# Mutations in a minibinder against molybdopterin-guanine dinucleotide biosynthesis protein A

The target is molybdopterin-guanine dinucleotide biosynthesis protein A from unclassified Bacteroidota, or possibly one domain of it.

Target sequence: MKHLIVKIKSVTVPELYKISILFDDGKKQTIDLESILFGPLYGPLKDAKLFKQVQVDPEVTTVVWPNGADFDPATLYNWSKYESELKERASKWL

Starting binder sequence: QESAARAVAMVIRRFALKFEEEGGKTREEFIDELVEDAEEYARELGLELVSKEELASVLRRLFEKTDPEELLFMSSARILELAR

Computed backbone of the complex, before any changes:
């Protein structure tokens, strides 16, 4: 299986529950996380104050929230490939 | 060091996401792939990992305690606690 390694250079929050990411290859992507904000890790991110505190951890070069939530950059890079599966799995925490 | 552990936790989470898409693999085959991927990821980030044998042992213990669904929604800190 191919192993994708990408790094995140920056992140912003253009709208609640969306993050805009610049990857190290220059790709920019806006990702809507609202549909996956369930469960013990991602559910707390529904709190707007917490969600907006996302930042890039410079040593692992990915996004992290203060509660410890993070993502594999490759998952974000290929979000369209993984979004449906993540949404389905996250919805089981309702 | 903390960064290496977190990189491993992210690789674990990536495999948990793919687990059902790669059906037909045994747990040991998953562990072998995880060890190789974690070493490659850590190397690309310039991070040091424990030995392959030690990492495989840690992963076996982790998978006895949890399943992919739980790992996918578990923080890196929690994964590392369980792996100890």
């Amino acid at each position: 299986m191919k192993h994708l390694i990408v790094k995140i250079k920056s992140v912003t929050v253009p709208e609640l529950y969306k993050i805009s990411i610049l990857f190290d290859d220059g790709k920019k992507q806006t990702i809507d996380l609202e549909s996956i904000l369930f469960g013990p890790l991602y559910g707390p991110l529904k709190d707007a104050k917490l969600f907006k505190q996302v930042q890039v951890d410079p040593e692992v070069t990915t996004v992290v929230w203060p509660n410890g939530a993070d993502f594999d950059p490759a998952t974000l890079y290929n979000w369209s490939k993984y979004e449906s599966e993540l949404k389905e799995r996250a919805s089981k925490w309702l | 060091q903390e960064s290496a552990a977190r990189a491993v936790a992210m690789v674990i989470r990536r495999f948990a996401l793919k687990f059902e898409e790669e059906g037909g693999k045994t747990r040991e085959e998953f562990i072998d792939e995880l060890v190789e991927d974690a070493e490659e990821y850590a190397r690309e980030l310039g991070l040091e990992l424990v030995s392959k044998e030690e990492l495989a042992s840690v992963l076996r213990r982790l998978f006895e305690k949890t399943d992919p669904e739980e790992l996918l929604f578990m923080s890196s800190a929690r994964i590392l606690e369980l792996a100890r």

All structures and effects on binding described here come from a structure prediction model, not from experiment.

1. The first mutant combines Arg13Leu and Leu45Ile. In the starting binder, which serves as the parent, Arg13 on helix 1 forms a salt bridge with target Asp70, and Leu45 on helix 2 grazes target Lys7, Val60 and Thr61. The pair is predicted to impair binding. The model cannot place the mutant reliably, possibly because leucine offers the aspartate no countercharge.

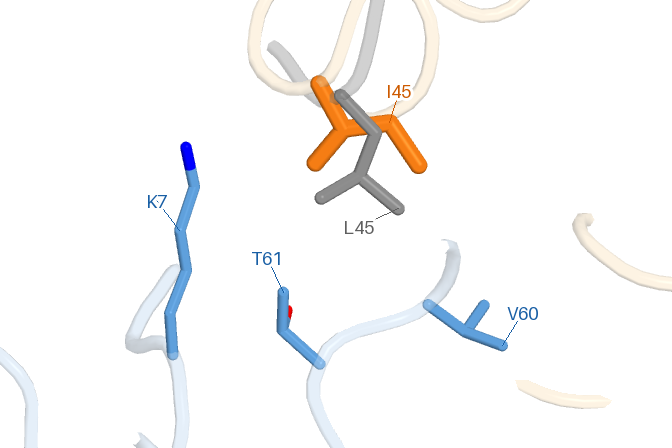
Leu45Ile, overlaid on the parent's pose near target Lys7, Val60 and Thr61, with the old side chain gray, the new one orange and target residues blue. Throughout, dashed lines are the polar contacts of just the one model drawn; the text follows the consensus of the predictions, so the two can differ.

2. Leu17Lys replaces a helix 1 residue that rests against target Tyr82, Glu85 and Leu86 and makes a backbone hydrogen bond to Arg89. Glu40Asn, on helix 2, alters a contact with target His3. The calculation disfavors this mutant. Its pose is uncertain, but placing a charge against tyrosine and leucine is plausibly costly.

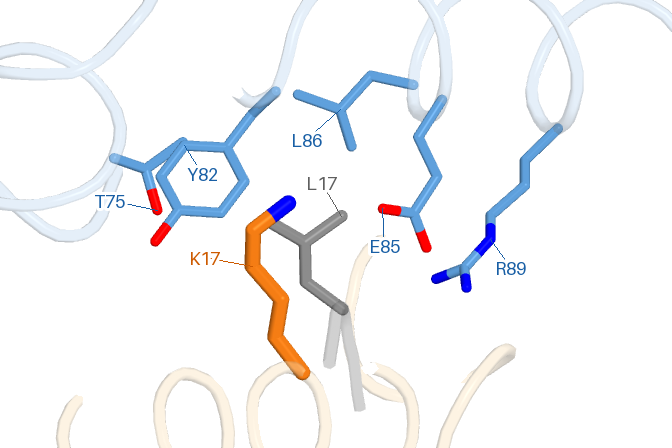
Leu17Lys with target Thr75, Tyr82, Glu85, Leu86 and Arg89.

3. Met10Leu and Asp37Leu follow. Met10 on helix 1 lies against target Val60, Thr62 and Asp70, while Asp37 on helix 2 touches and hydrogen-bonds to target His3. The combination is predicted to be beneficial and becomes the parent. Leu10 retains the Asp70 contact, and Leu37 packs against His3. Binder Arg14 gains a hydrogen bond to the backbone of target Leu4, and binder Glu44 a backbone hydrogen bond to target Lys7. The leucines may together seat the binder better against the target's N-terminal segment.

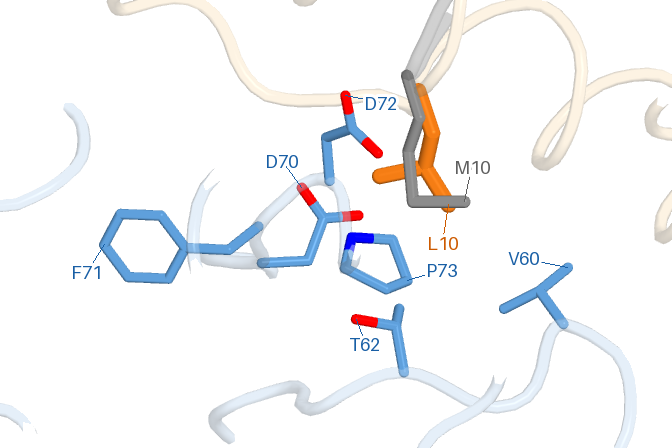
Met10Leu with target Val60, Thr62 and Asp70 to Pro73.

4. Glu20Pro changes a helix 1 residue touching target Arg89, and Glu69Gln neutralizes a helix 4 residue salt-bridged to target Lys92. The result is predicted to be neutral, so the parent stays. The binder adopts a different pose, with Pro20 skimming target Arg89 and Trp93, and Gln69 against target Phe38, Ala90 and Trp93. This new packing may offset the lost salt bridge.

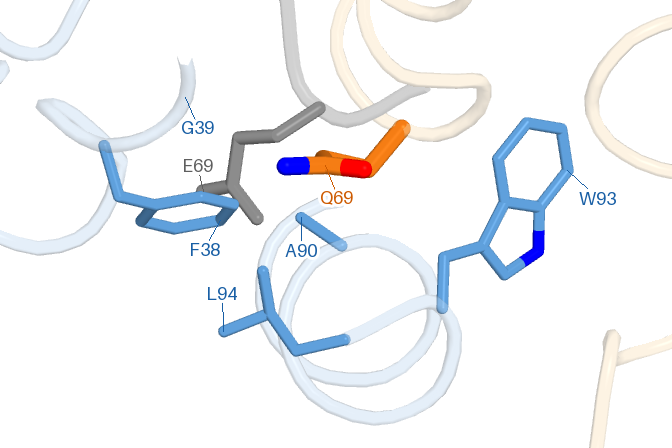
Glu69Gln, with the parent overlaid on the mutant's pose near target Phe38, Ala90 and Trp93.

5. Arg14His is paired with Leu45Asn. Arg14 on helix 1 forms a salt bridge with target Asp72 and hydrogen-bonds to the Leu4 backbone, while binder Leu45 covers target Val60 and Thr61. These mutations are predicted to be deleterious. His14 touches target His3, Asp72, Ala74 and Tyr82 and bonds to Thr75, and binder Asn45 bonds to target Thr61. The added hydrogen bonds apparently do not repay the loss of the arginine's interactions and the leucine's packing.

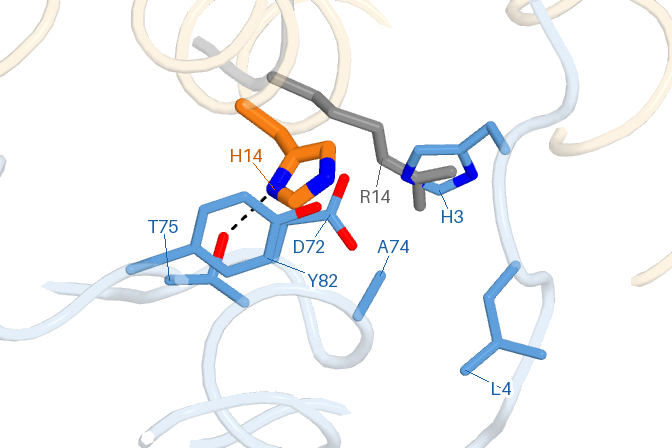
Arg14His with target His3, Leu4, Asp72, Ala74, Thr75 and Tyr82.

6. Tyr41Ile removes a helix 2 ring lying on target Ile5, and Ser76Leu removes a helix 5 hydroxyl bonded to target Asp70. The calculation strongly disfavors the pair. No dependable pose emerges. Isoleucine may cover Ile5 less well, or leucine may crowd the charged Asp70.

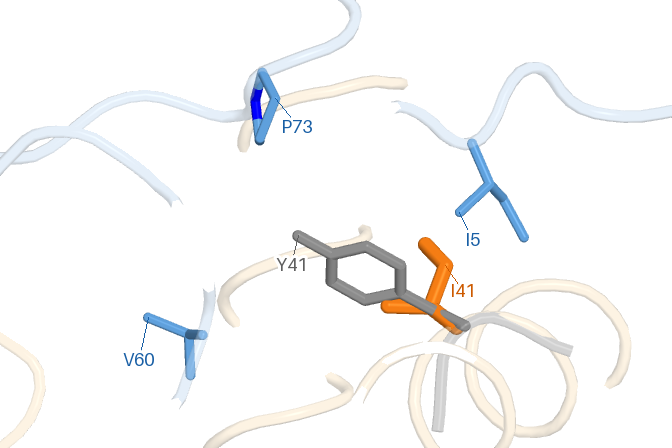
Tyr41Ile, overlaid on the parent's pose near target Ile5, Val60 and Pro73.

7. Ala7Met and Arg13Ile both fall on helix 1, where Ala7 just reaches target Val60 and Arg13 pairs with target Asp70. They are predicted to impair binding severely, and the binder's placement becomes uncertain. As in mutant 1, an aliphatic residue displaces Arg13, which suggests that its salt bridge matters, although neither mutant tests this alone.

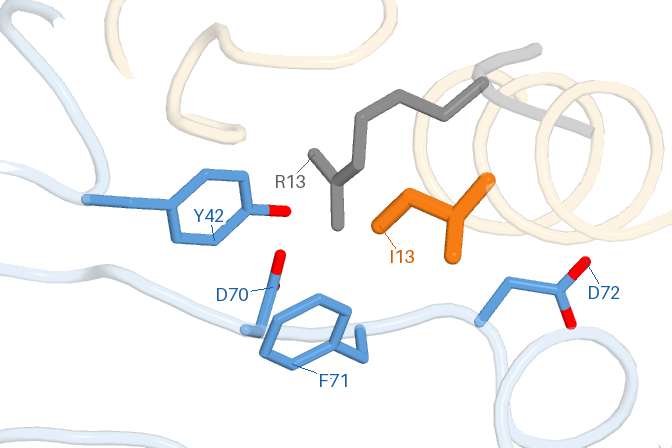
Arg13Ile, overlaid on the parent's pose near target Tyr42, Asp70, Phe71 and Asp72.

8. Lys18Ile replaces a helix 1 residue in marginal contact with target His3, and Glu69Asp shortens the acidic partner of target Lys92. This mutant is predicted to improve binding, and both mutations are carried forward. Ile18 packs against target Tyr82, Asp69 bridges to both target Arg89 and Lys92, and the backbone of binder Pro68 bonds to that same arginine. The hydrophobic contact, the extra charge pairing or both could be responsible.

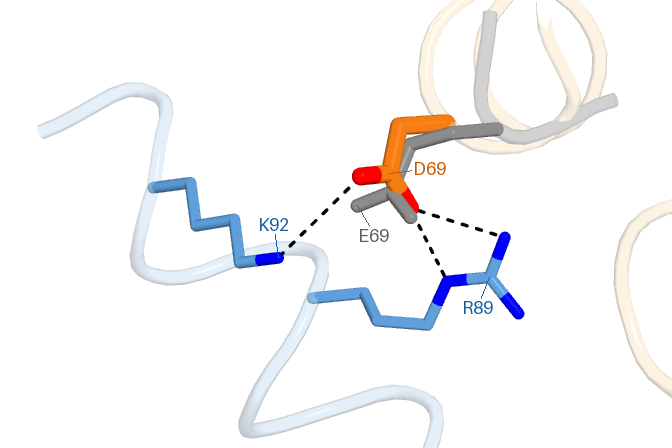
Glu69Asp with target Arg89 and Lys92.

9. Arg6Trp and Ser76Arg alter two partners of target Asp70. Ser76 hydrogen-bonds to it, while Arg6 on helix 1 forms a salt bridge with it and lies across target Val60 and Val64. The mutant is predicted to be highly deleterious and has no well-defined pose. Tryptophan cannot supply the charge, and an arginine at position 76 may be poorly placed to substitute.

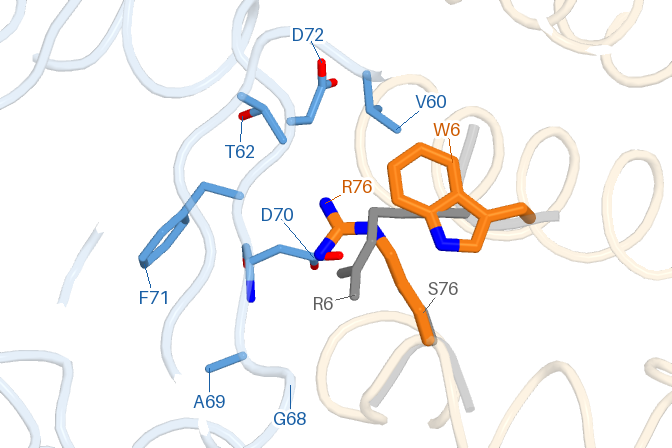
Arg6Trp and Ser76Arg, overlaid on the parent's pose near target Val60, Thr62, Gly68 and Asp70.

10. Ile18Lys restores lysine where isoleucine meets target Tyr82, and Met74Glu charges a loop position that brushes target Leu41. Together they are heavily disfavored by the calculation. Lys18 makes no persistent contact, Glu74 remains marginal, and binder Arg6 switches its salt bridge from target Asp70 to Asp57. Lost packing on Tyr82 is a plausible cause, though Glu74 may contribute.

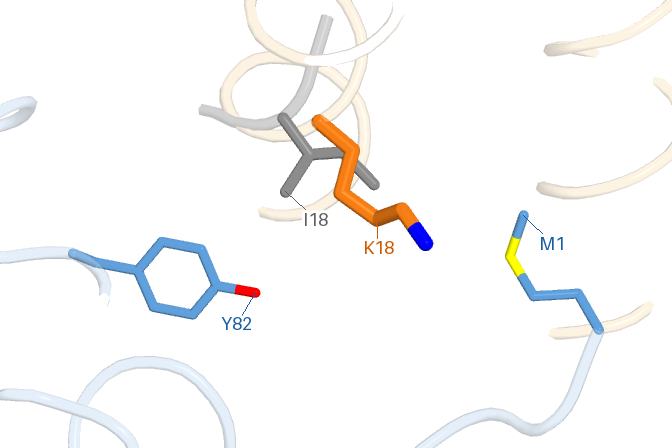
Ile18Lys with target Met1 and Tyr82.

11. Ala16Asn and Glu44Thr change residues that make backbone hydrogen bonds to target Arg89 and Lys7, respectively; Glu44 also leans on target Ile5. The pair is predicted to impair binding greatly. Without a reliable pose, contacts cannot explain this, but both new residues are poorer helix formers and may destabilize helices 1 and 2.

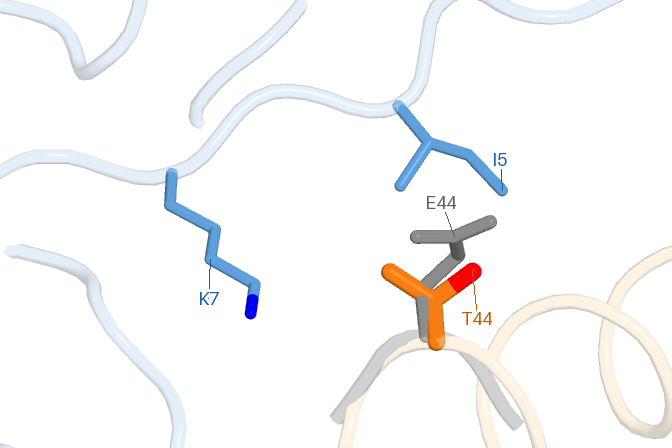
Glu44Thr with target Ile5 and Lys7.

12. In the next mutant, Glu33His alters a helix 2 contact with target Met1, and Leu72His a helix 4 contact with target Leu86 and Arg89. The effect is predicted to be strongly deleterious. His33 only grazes target His3, His72 keeps just the Leu86 contact, and binder Pro68 loses its bond to Arg89. A polar ring probably suits this patch less well than leucine, though position 33 may share the blame.

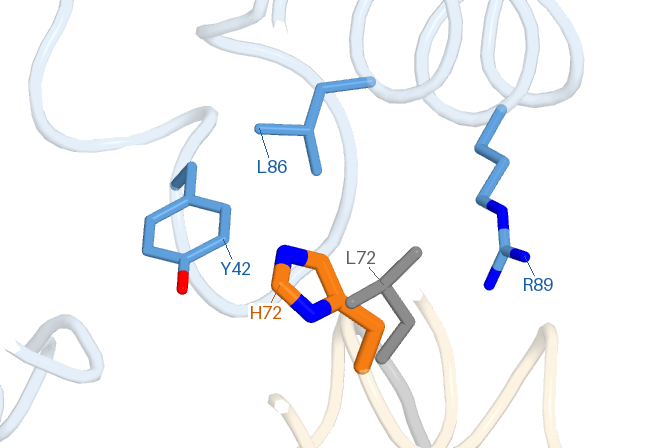
Leu72His with target Tyr42, Leu86 and Arg89.

13. Leu37Tyr enlarges the residue on target His3, while Leu47Glu puts an acid at a loop position lightly touching target Glu59. The calculation disfavors the combination. Tyr37 keeps the His3 contact, reaches target Ile5 and bonds to the Leu4 backbone, but binder Arg14 loses its own bond there. Glu47 makes no lasting contact, and binder Ser3 loses its hydrogen bond to Glu59. Competition for the backbone and repulsion between acids are both possible causes.

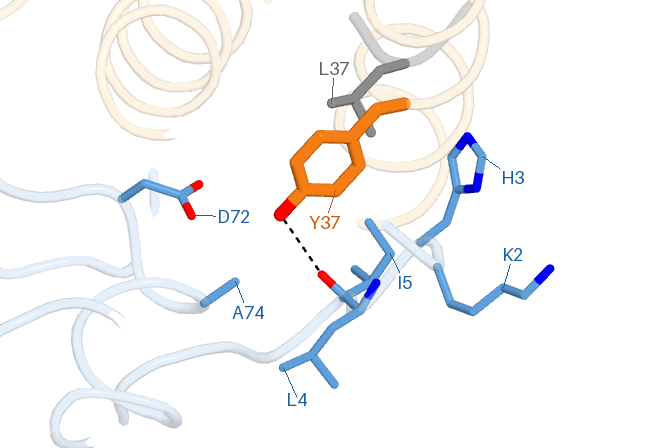
Leu37Tyr with target Lys2 to Ile5, Asp72 and Ala74.

14. Ala9Gly trims a helix 1 residue with no stable target contact, and Glu44Arg reverses the charge beside target Ile5 and Lys7. The mutant is favored by the calculation and becomes the parent. Arg44 keeps the same packing and backbone hydrogen bond. Binder Arg6 now also packs against target Asp70, while binder Ser76 loses its bond to it. These small shifts do not clearly explain the gain.

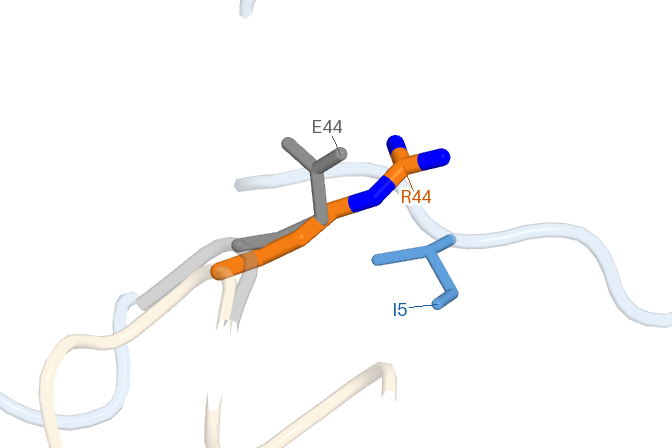
Glu44Arg with target Ile5.

15. Ser3Thr modifies a helix 1 residue hydrogen-bonded to target Glu59, and Arg14Gln neutralizes the partner of target Asp72 and Leu4. This is predicted to impair binding sharply. Thr3 preserves the serine's contacts. Gln14 bonds to target Thr75 and Tyr82 but lacks the salt bridge and the Leu4 bond, and binder Arg6 and Arg44 also lose hydrogen bonds. As in mutant 5, other polar contacts seem a poor substitute for those of Arg14.

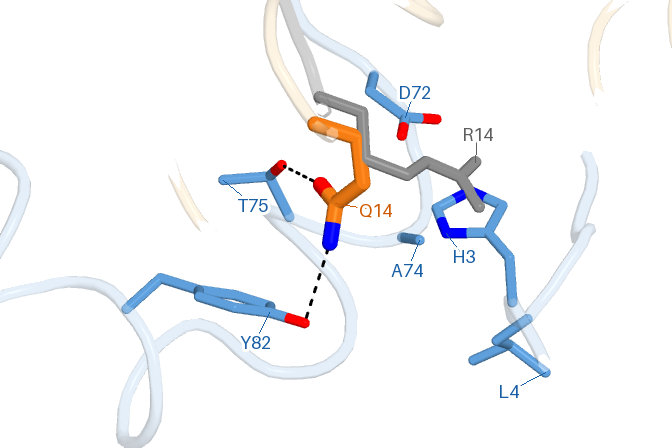
Arg14Gln with target His3, Leu4, Asp72, Ala74, Thr75 and Tyr82.

16. Arg27Leu changes a helix 2 residue without a regular target partner, and Arg44Glu returns glutamate to the position on target Ile5 and Lys7. The pair is predicted to be beneficial, giving a new parent. Glu44 holds the same contacts, while binder Arg14 adds hydrogen bonds to the backbone of target Met1 and Lys2. This design differs from mutant 8 only by Ala9Gly and Arg27Leu, so those two jointly account for its predicted advantage over that mutant, presumably indirectly.

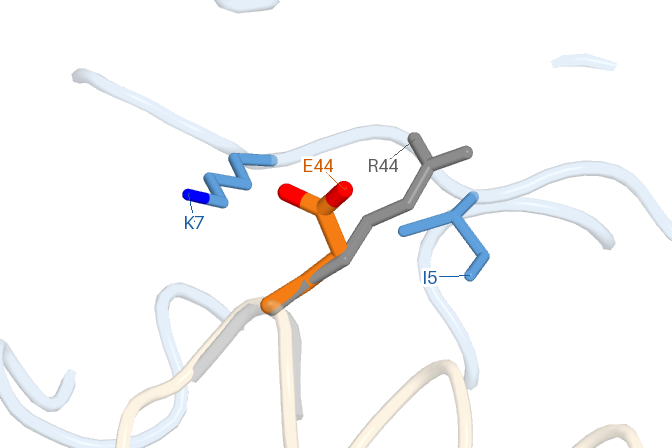
Arg44Glu with target Ile5 and Lys7.

17. Leu10Phe and Leu37Phe introduce rings where Leu10 meets target Asp70 and Phe71, and Leu37 meets target His3 and Ile5. They are predicted to be deleterious, and the parent is retained. Phe10 spreads onto target Val60, Thr62, Asp72 and Pro73, while Phe37 gains no partners. Binder Glu44 exchanges its backbone hydrogen bond to target Lys7 for a salt bridge. The extra bulk may shift the helices from their preferred seating.

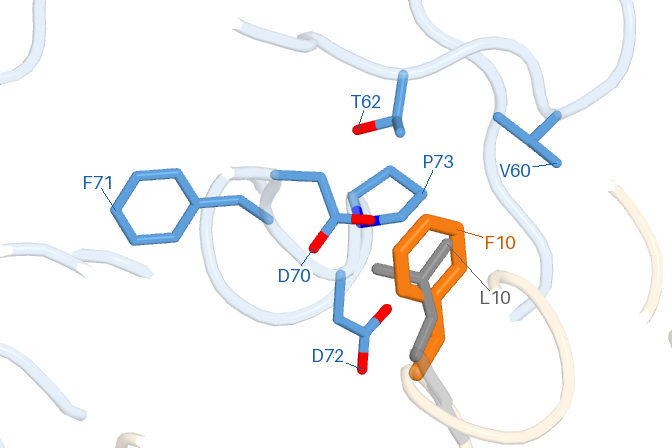
Leu10Phe with target Val60, Thr62 and Asp70 to Pro73.

The best design overall is mutant 16, which carries Ala9Gly, Met10Leu, Lys18Ile, Arg27Leu, Asp37Leu and Glu69Asp. The calculation strongly favors it over the starting binder, and its interface is predicted with confidence.

Final binder sequence: QESAARAVGLVIRRFALIFEEEGGKTLEEFIDELVELAEEYARELGLELVSKEELASVLRRLFEKTDPDELLFMSSARILELAR

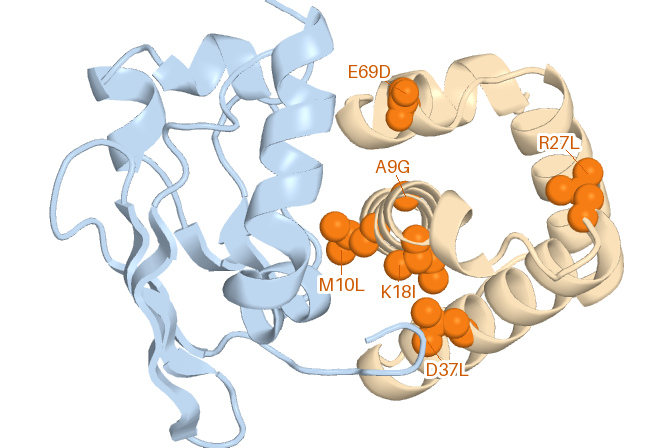
The final complex, with the target pale blue, the binder pale orange and side chains that differ from the start as orange spheres.

Because the mutations came in pairs, preferences at single positions remain inferences. The predictions favor a binder whose helix 1 presents arginines to the target's acidic loop: Arg6 and Arg13 for target Asp70, and Arg14 for target Asp72 and the N-terminal backbone. Around these, they favor medium-sized aliphatic side chains, with Leu10 on the same loop, Leu17 and Ile18 on target Tyr82, Leu37 on target His3 and Ile5, and Leu72 on target Leu86. The favored design also keeps aromatic Tyr41 against target Ile5 and Phe73, which is never varied, against target Tyr42 and Trp93. A short acid at binder position 69 pairs with target Arg89 and Lys92, while binder position 44 makes the same contacts with either glutamate or arginine.

The predictions disfavor mutants that replace any of the three arginines, put charged or polar residues at binder positions 17, 18 or 72, or introduce aromatic rings at 10 and 37, even when the new side chains touch more of the target.